The target was an RNA-binding protein from Caballeronia choica, or possibly one domain of it.

Target sequence: MADLWMGNVEPGTTDEEIKEFLIKYGFPPFDAIEHIEGDGSRPAVLLTFAGVGPEALRHLQPRVHDMFWKNHKINVQVMKDRSE

Starting design, a 72-residue minibinder: SPAERERRLYERLPDLNAEAWQLIDRLEAGGQYDAARRFKRLLEEAKRLSLARNVRSGERIVAELRRAVAAQ

Here is the predicted structure of the unmutated complex.
């Protein structure tokens, strides 16, 4: 199980649009999505992938990080292992 | 209009990049590891450019990748 952070996503982007975008770049489909509105400046999503580890996401992350997509340059980070 | 051109560039770039990565994967499957590494670096460098320049660089990179894959 591994988590991916995707920041600077255009407001109103649907869960399916995010899923299809990542699949185009070789990601598996995510199993869960949480919308993070935090400080309110720019929305982000936290994506959970049940069937892969963080190293698989680190291999794919450079394909999409800092890419111009939907009016923004997106910020994509592989999260560290969860700690309680 | 400038805004409309910018919207089209935002729509175009993800498709160019996705094709580029698919072609890079094909180079690696064909054993062209040094070439694939070079194209990965070119894509990474292009991210530092403006949107319009990134698109133009992406178009050139995809054209070169198509030729390299075809030559396999």
């Amino acid at each position: 199980m591994a988590d991916l952070w995707m920041g600077n996503v255009e407001p109103g982007t649907t869960d399916e649009e995010i899923k299809e975008f990542l699949i185009k770049y070789g990601f598996p489909p995510f199993d869960a999505i949480e919308h993070i509105e935090g400080d309110g400046s720019r929305p982000a999503v936290l994506l959970t992938f049940a069937g892969v580890g963080p190293e698989a996401l680190r291999h794919l992350q450079p394909r999409v990080h800092d890419m111009f997509w939907k009016n923004h340059k997106i910020n994509v980070q592989v999260m560290k292992d969860r700690s309680e | 209009s400038p805004a409309e051109r910018e919207r089209r560039l935002y729509e175009r770039l993800p498709d160019l990049n996705a094709e580029a990565w698919q072609l890079i994967d094909r180079l690696e499957a064909g054993g062209q590891y040094d070439a694939a590494r070079r194209f990965k670096r070119l894509l990474e460098e292009a991210k530092r450019l403006s949107l319009a320049r990134n698109v133009r660089s992406g178009e050139r990179i995809v054209a070169e990748l198509r030729r390299a894959v075809a030559a396999q």

The site on the target combined helical residues (K24, Y25 and P62 to V64), strand residues (D66 to W69, H72 and K73) and the loop residues H65 and N71. The binder met it mainly with helix 1, with further contacts from helices 2 and 3. Nothing was measured; all structures and outcomes came from a structure prediction model.

## Mutant 1: position 10

Replacing Y with L at position 10 left a far weaker predicted binder. In helix 1, Y10 had rested against target F68, W69, N71 and H72 and hydrogen-bonded to the N71 backbone. The shorter leucine reached only F68 and N71, and binder N17 also lost contact with target M67.

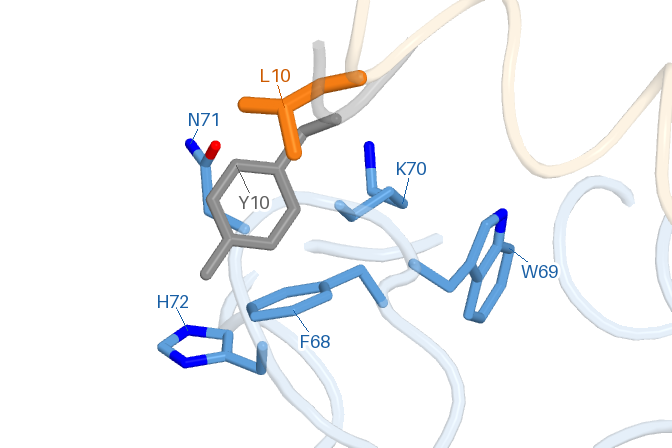
Y to L at position 10, with the old side chain gray, the new one orange and target residues F68 to H72 blue. These views use one predicted model apiece and draw its polar contacts as dashes; the description keeps to bonds found in a majority of the models.

## Mutant 2: position 54

All told, the N to Q mutant at position 54 was predicted to bind about as well as the baseline. Both amides lay against target F68 from helix 3, so the extra methylene seemed to add little. The starting design remained the baseline.

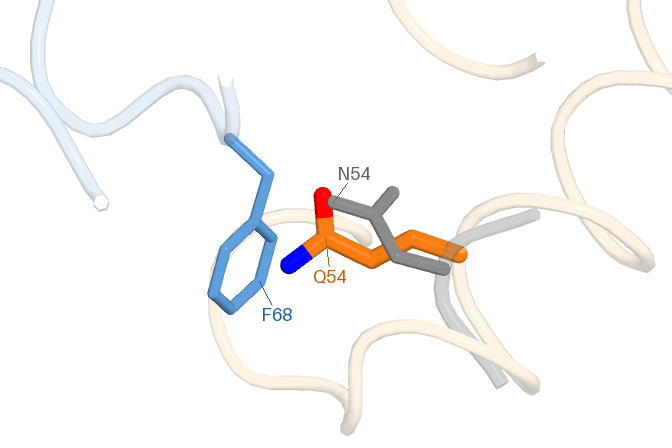
N to Q at position 54, beside target F68.

## Mutant 3: position 14

Tried P to A at position 14; binding dropped sharply, per model. This helix 1 proline had contacted target M67 and W69, with its backbone hydrogen-bonded to target Y25. The mutant could not be placed reliably on the target, so there were no new contacts to explain the loss.

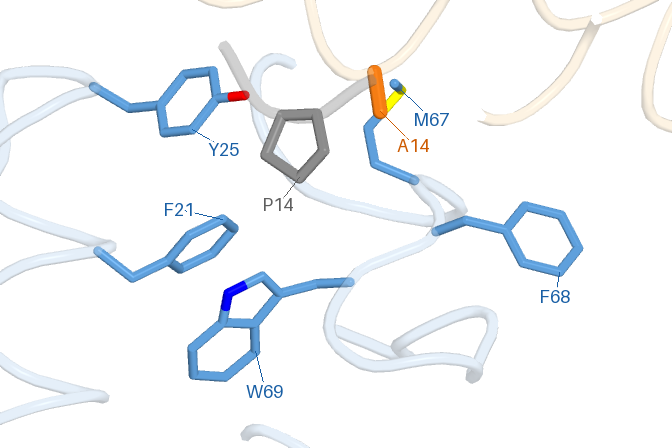
P to A at position 14, near target Y25, M67 and W69.

## Mutant 4: position 10

Predicted affinity for the Y to Q mutant at position 10 went far down. Glutamine touched only target N71, giving up F68, W69, H72 and the hydrogen bond. A polar amide was probably a poor partner for this largely aromatic patch.

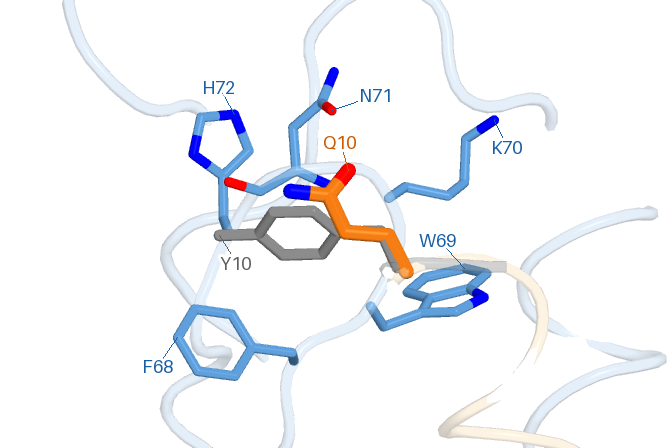
Y to Q at position 10, with target F68 to H72.

## Mutant 5: position 13

Replacing L with S at position 13 left a stronger predicted binder. Leucine had leaned on target F68 from helix 1, whereas serine only grazed it. Binder P14 lost its packing against target M67, but binder N17 gained hydrogen bonds to target Y25 and the R63 backbone. The smaller residue may have let the helix settle into a position suited to those bonds. S13 was carried into the baseline.

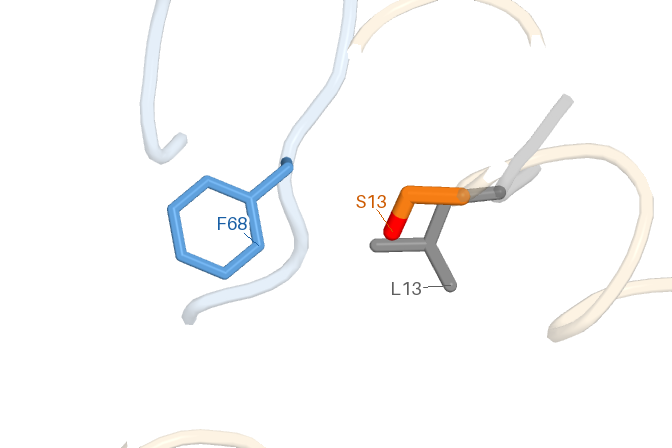
L to S at position 13, beside target F68.

## Mutant 6: position 51

All told, the L to F mutant at position 51 was predicted to bind far more weakly. L51 had packed against target F68 from helix 3. A bulkier ring may not have fitted there, but the modelled complex was too uncertain to show a cause.

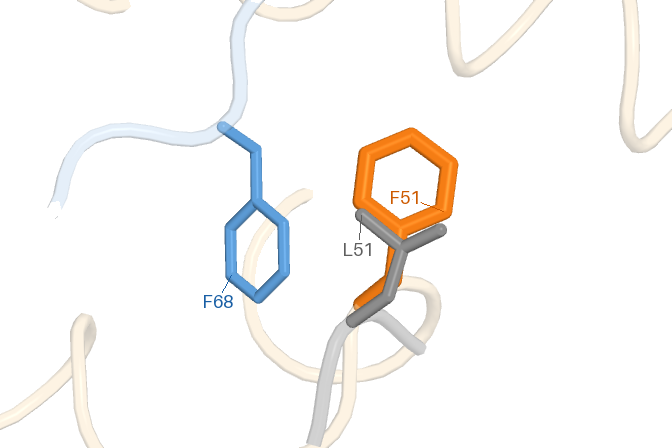
L to F at position 51, beside target F68.

## Mutant 7: position 54

Tried N to F at position 54; binding dropped, per model. Phenylalanine contacted target F68 as asparagine had, and binder S13 even gained packing against F68 and a hydrogen bond to its backbone. These contacts did not explain the decline.

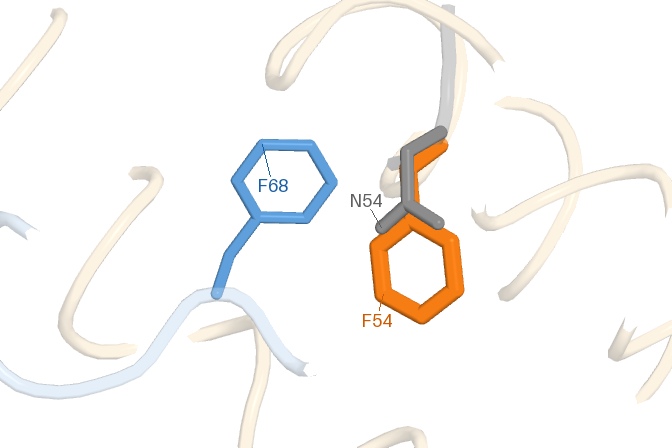
N to F at position 54, beside target F68.

## Mutant 8: position 47

Predicted affinity for the K to S mutant at position 47 went down. From helix 2, lysine had lain along target D66 and hydrogen-bonded to the backbones of target P62 and H65. Serine kept only the bond from its own backbone to target K73, and binder N17 lost its bond to target Y25. Serine was probably too short to stand in for lysine's far-reaching amine.

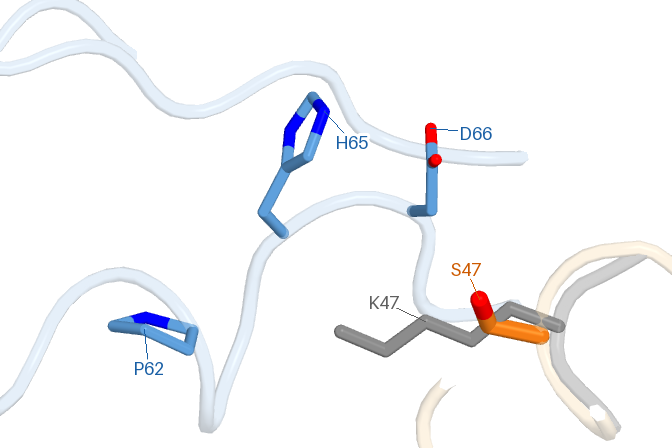
K to S at position 47, with target P62, H65 and D66.

## Mutant 9: position 10

Replacing Y with A at position 10 left a far weaker predicted binder. In this baseline, tyrosine had covered target F68, N71 and H72 and bonded to the N71 backbone. Alanine merely brushed N71, presumably leaving the patch uncovered.

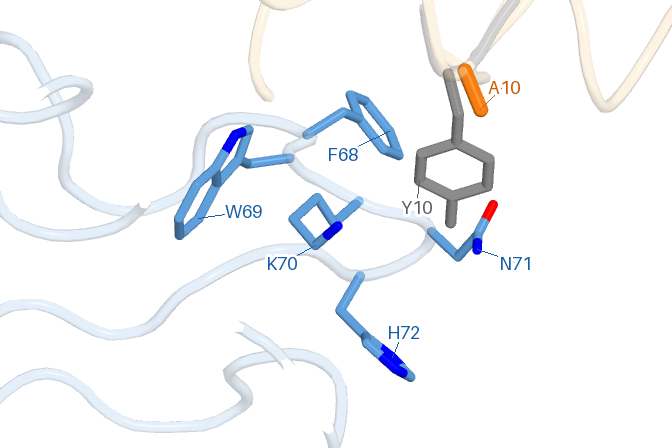
Y to A at position 10, with target F68 to H72.

## Mutant 10: position 47

All told, the K to T mutant at position 47 was predicted to bind far more weakly. Threonine traded lysine's contacts with target P62, H65, D66 and K73 for packing against M67, which binder N17 no longer reached. Unlike serine, it lost even the K73 bond, which may help explain the larger drop, as may the poor fit of a beta-branched residue in a helix.

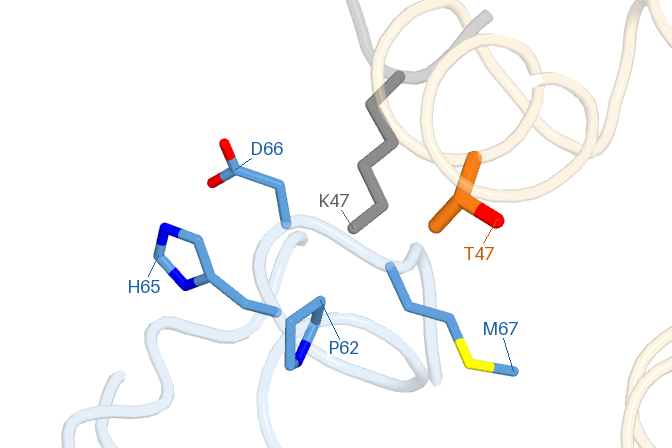
K to T at position 47, with target P62, H65, D66 and M67.

## Mutant 11: position 17

Tried N to E at position 17; binding dropped steeply, per model. Glutamate kept this helix 1 position against target Y25 and M67 but lost the hydrogen bonds to Y25 and the R63 backbone. An amide can donate a hydrogen bond to a backbone carbonyl and a carboxylate cannot, which likely mattered here.

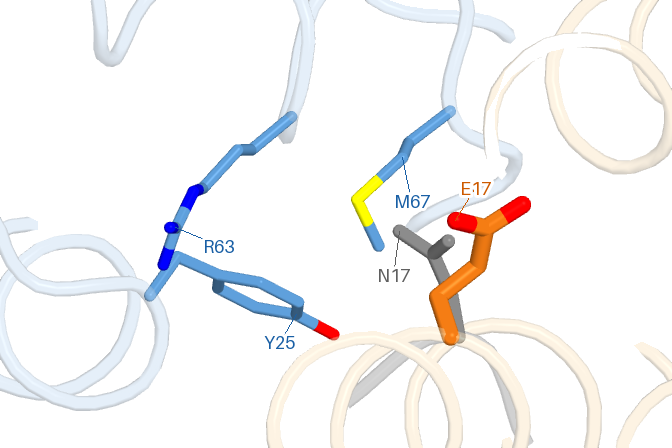
N to E at position 17, with target Y25, R63 and M67.

## Mutant 12: position 18

Predicted affinity for the A to L mutant at position 18 went up. Both residues sat against target K24 and Y25 from helix 1 and bonded to Y25 through their own backbone. Binder P14 lost its bond to target Y25, and binder N17 its packing against target Y25 and M67. The contacts alone did not explain the gain, though leucine may have buried more of the lysine stem and tyrosine ring. L18 joined S13 in the baseline.

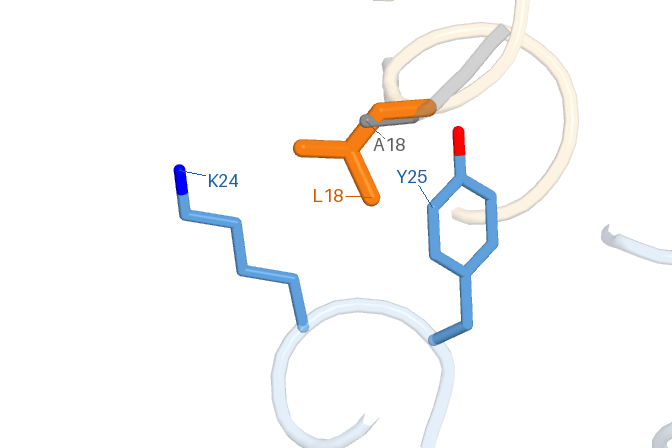
A to L at position 18, with target K24 and Y25.

## Mutant 13: position 10

Replacing Y with M at position 10 left a predicted binder about as good as the baseline. Methionine kept target F68 and N71 but lost H72 and the hydrogen bond. Elsewhere, binder S13, N17 and W21 gained packing against target F68, M67 and Y25, respectively, which may have compensated. The baseline kept Y10.

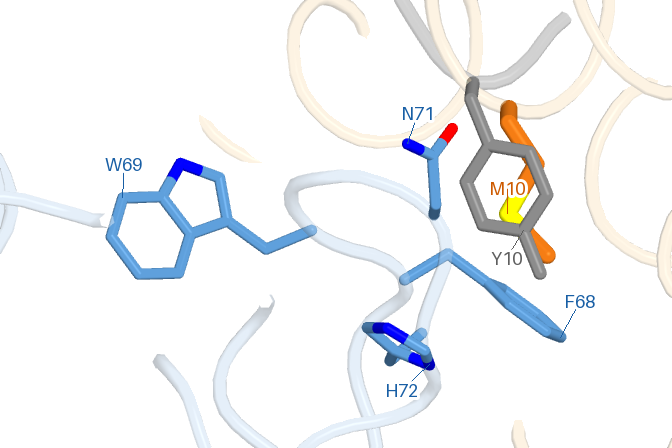
Y to M at position 10, with target F68, W69, N71 and H72.

## Mutant 14: position 17

All told, the N to W mutant at position 17 was predicted to bind far more weakly. Tryptophan rested on target M67 but made neither of asparagine's bonds to target Y25 and the R63 backbone, although binder P14 regained its bond to Y25. As with glutamate, packing apparently could not replace the small amide's hydrogen bonds.

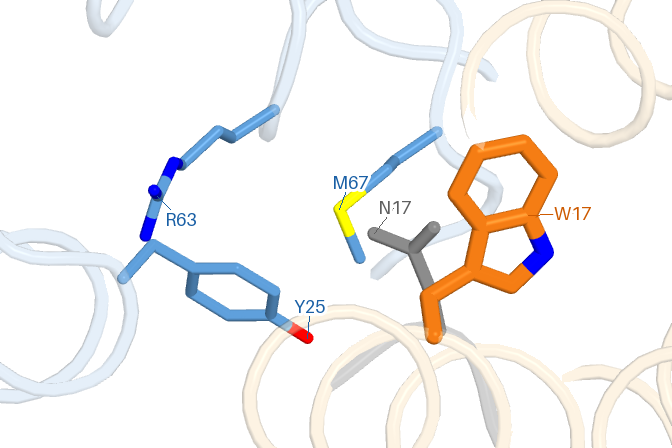
N to W at position 17, with target Y25, R63 and M67.

## Mutant 15: position 14

Tried P to L at position 14; binding dropped sharply, per model. Proline had only skimmed target Y25, M67, F68 and W69. Leucine packed against M67 and W69 and bonded to Y25 through its backbone, while binder Y10 gained target W69 and binder N17 gained target M67. However, N17 lost its hydrogen bond to target Y25. Since alanine had also fared badly, proline's effect on the shape of helix 1 may have mattered more than its contacts.

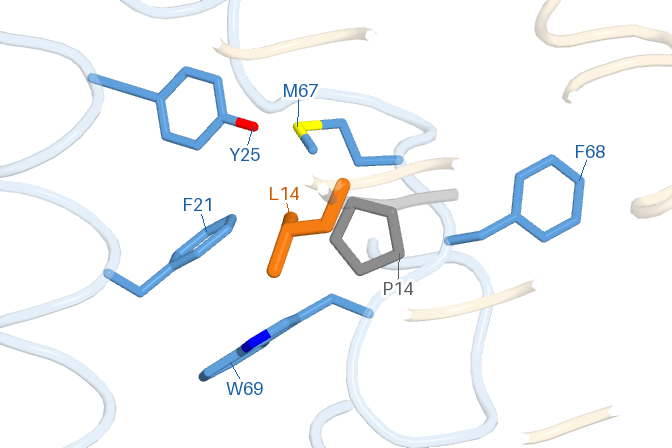
P to L at position 14, near target Y25, M67 and W69.

## Mutant 16: position 10

Predicted affinity for the Y to F mutant at position 10 went far down. Without the hydroxyl, the ring still met target F68 and N71 but lost H72 and the bond to the N71 backbone. Methionine had lost the same contacts at little cost, so they could not be the whole explanation. Perhaps its flexible chain allowed compensating packing that the rigid ring did not.

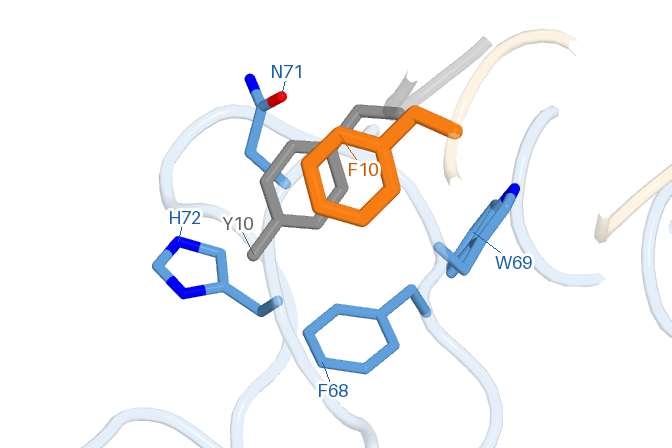
Y to F at position 10, with target F68, W69, N71 and H72.

## The final design

The best design carried L to S at position 13 and A to L at position 18. It was predicted to bind far better than the start, and its interface was modelled with confidence.

Final sequence: SPAERERRLYERSPDLNLEAWQLIDRLEAGGQYDAARRFKRLLEEAKRLSLARNVRSGERIVAELRRAVAAQ

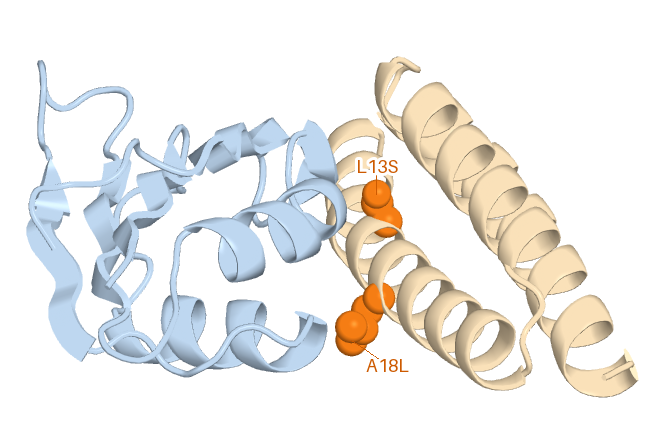
The whole final complex, with the target pale blue, the binder pale orange and the side chains that differ from the start as orange spheres.

## What this target wants

The predictions favored side chains that hydrogen-bonded to the target's backbone: binder Y10 to target N71, a small amide at binder position 17 to target R63, and a long lysine at binder position 47 to target P62 and H65. They also favored leucine at position 18 against target K24 and Y25, leucine at 51 and an amide at 54 against target F68, a small serine at 13 and proline at 14. Binder W21 packed against target R63 and binder D25 formed a salt bridge with it, but neither was varied.

The predictions disfavored shortening binder K47, putting an acid or a large ring at 17, replacing P14, and adding phenylalanine at 51 or 54. At position 10, methionine was the only tolerated replacement among those tried; leucine, glutamine, alanine and even phenylalanine were choices to avoid.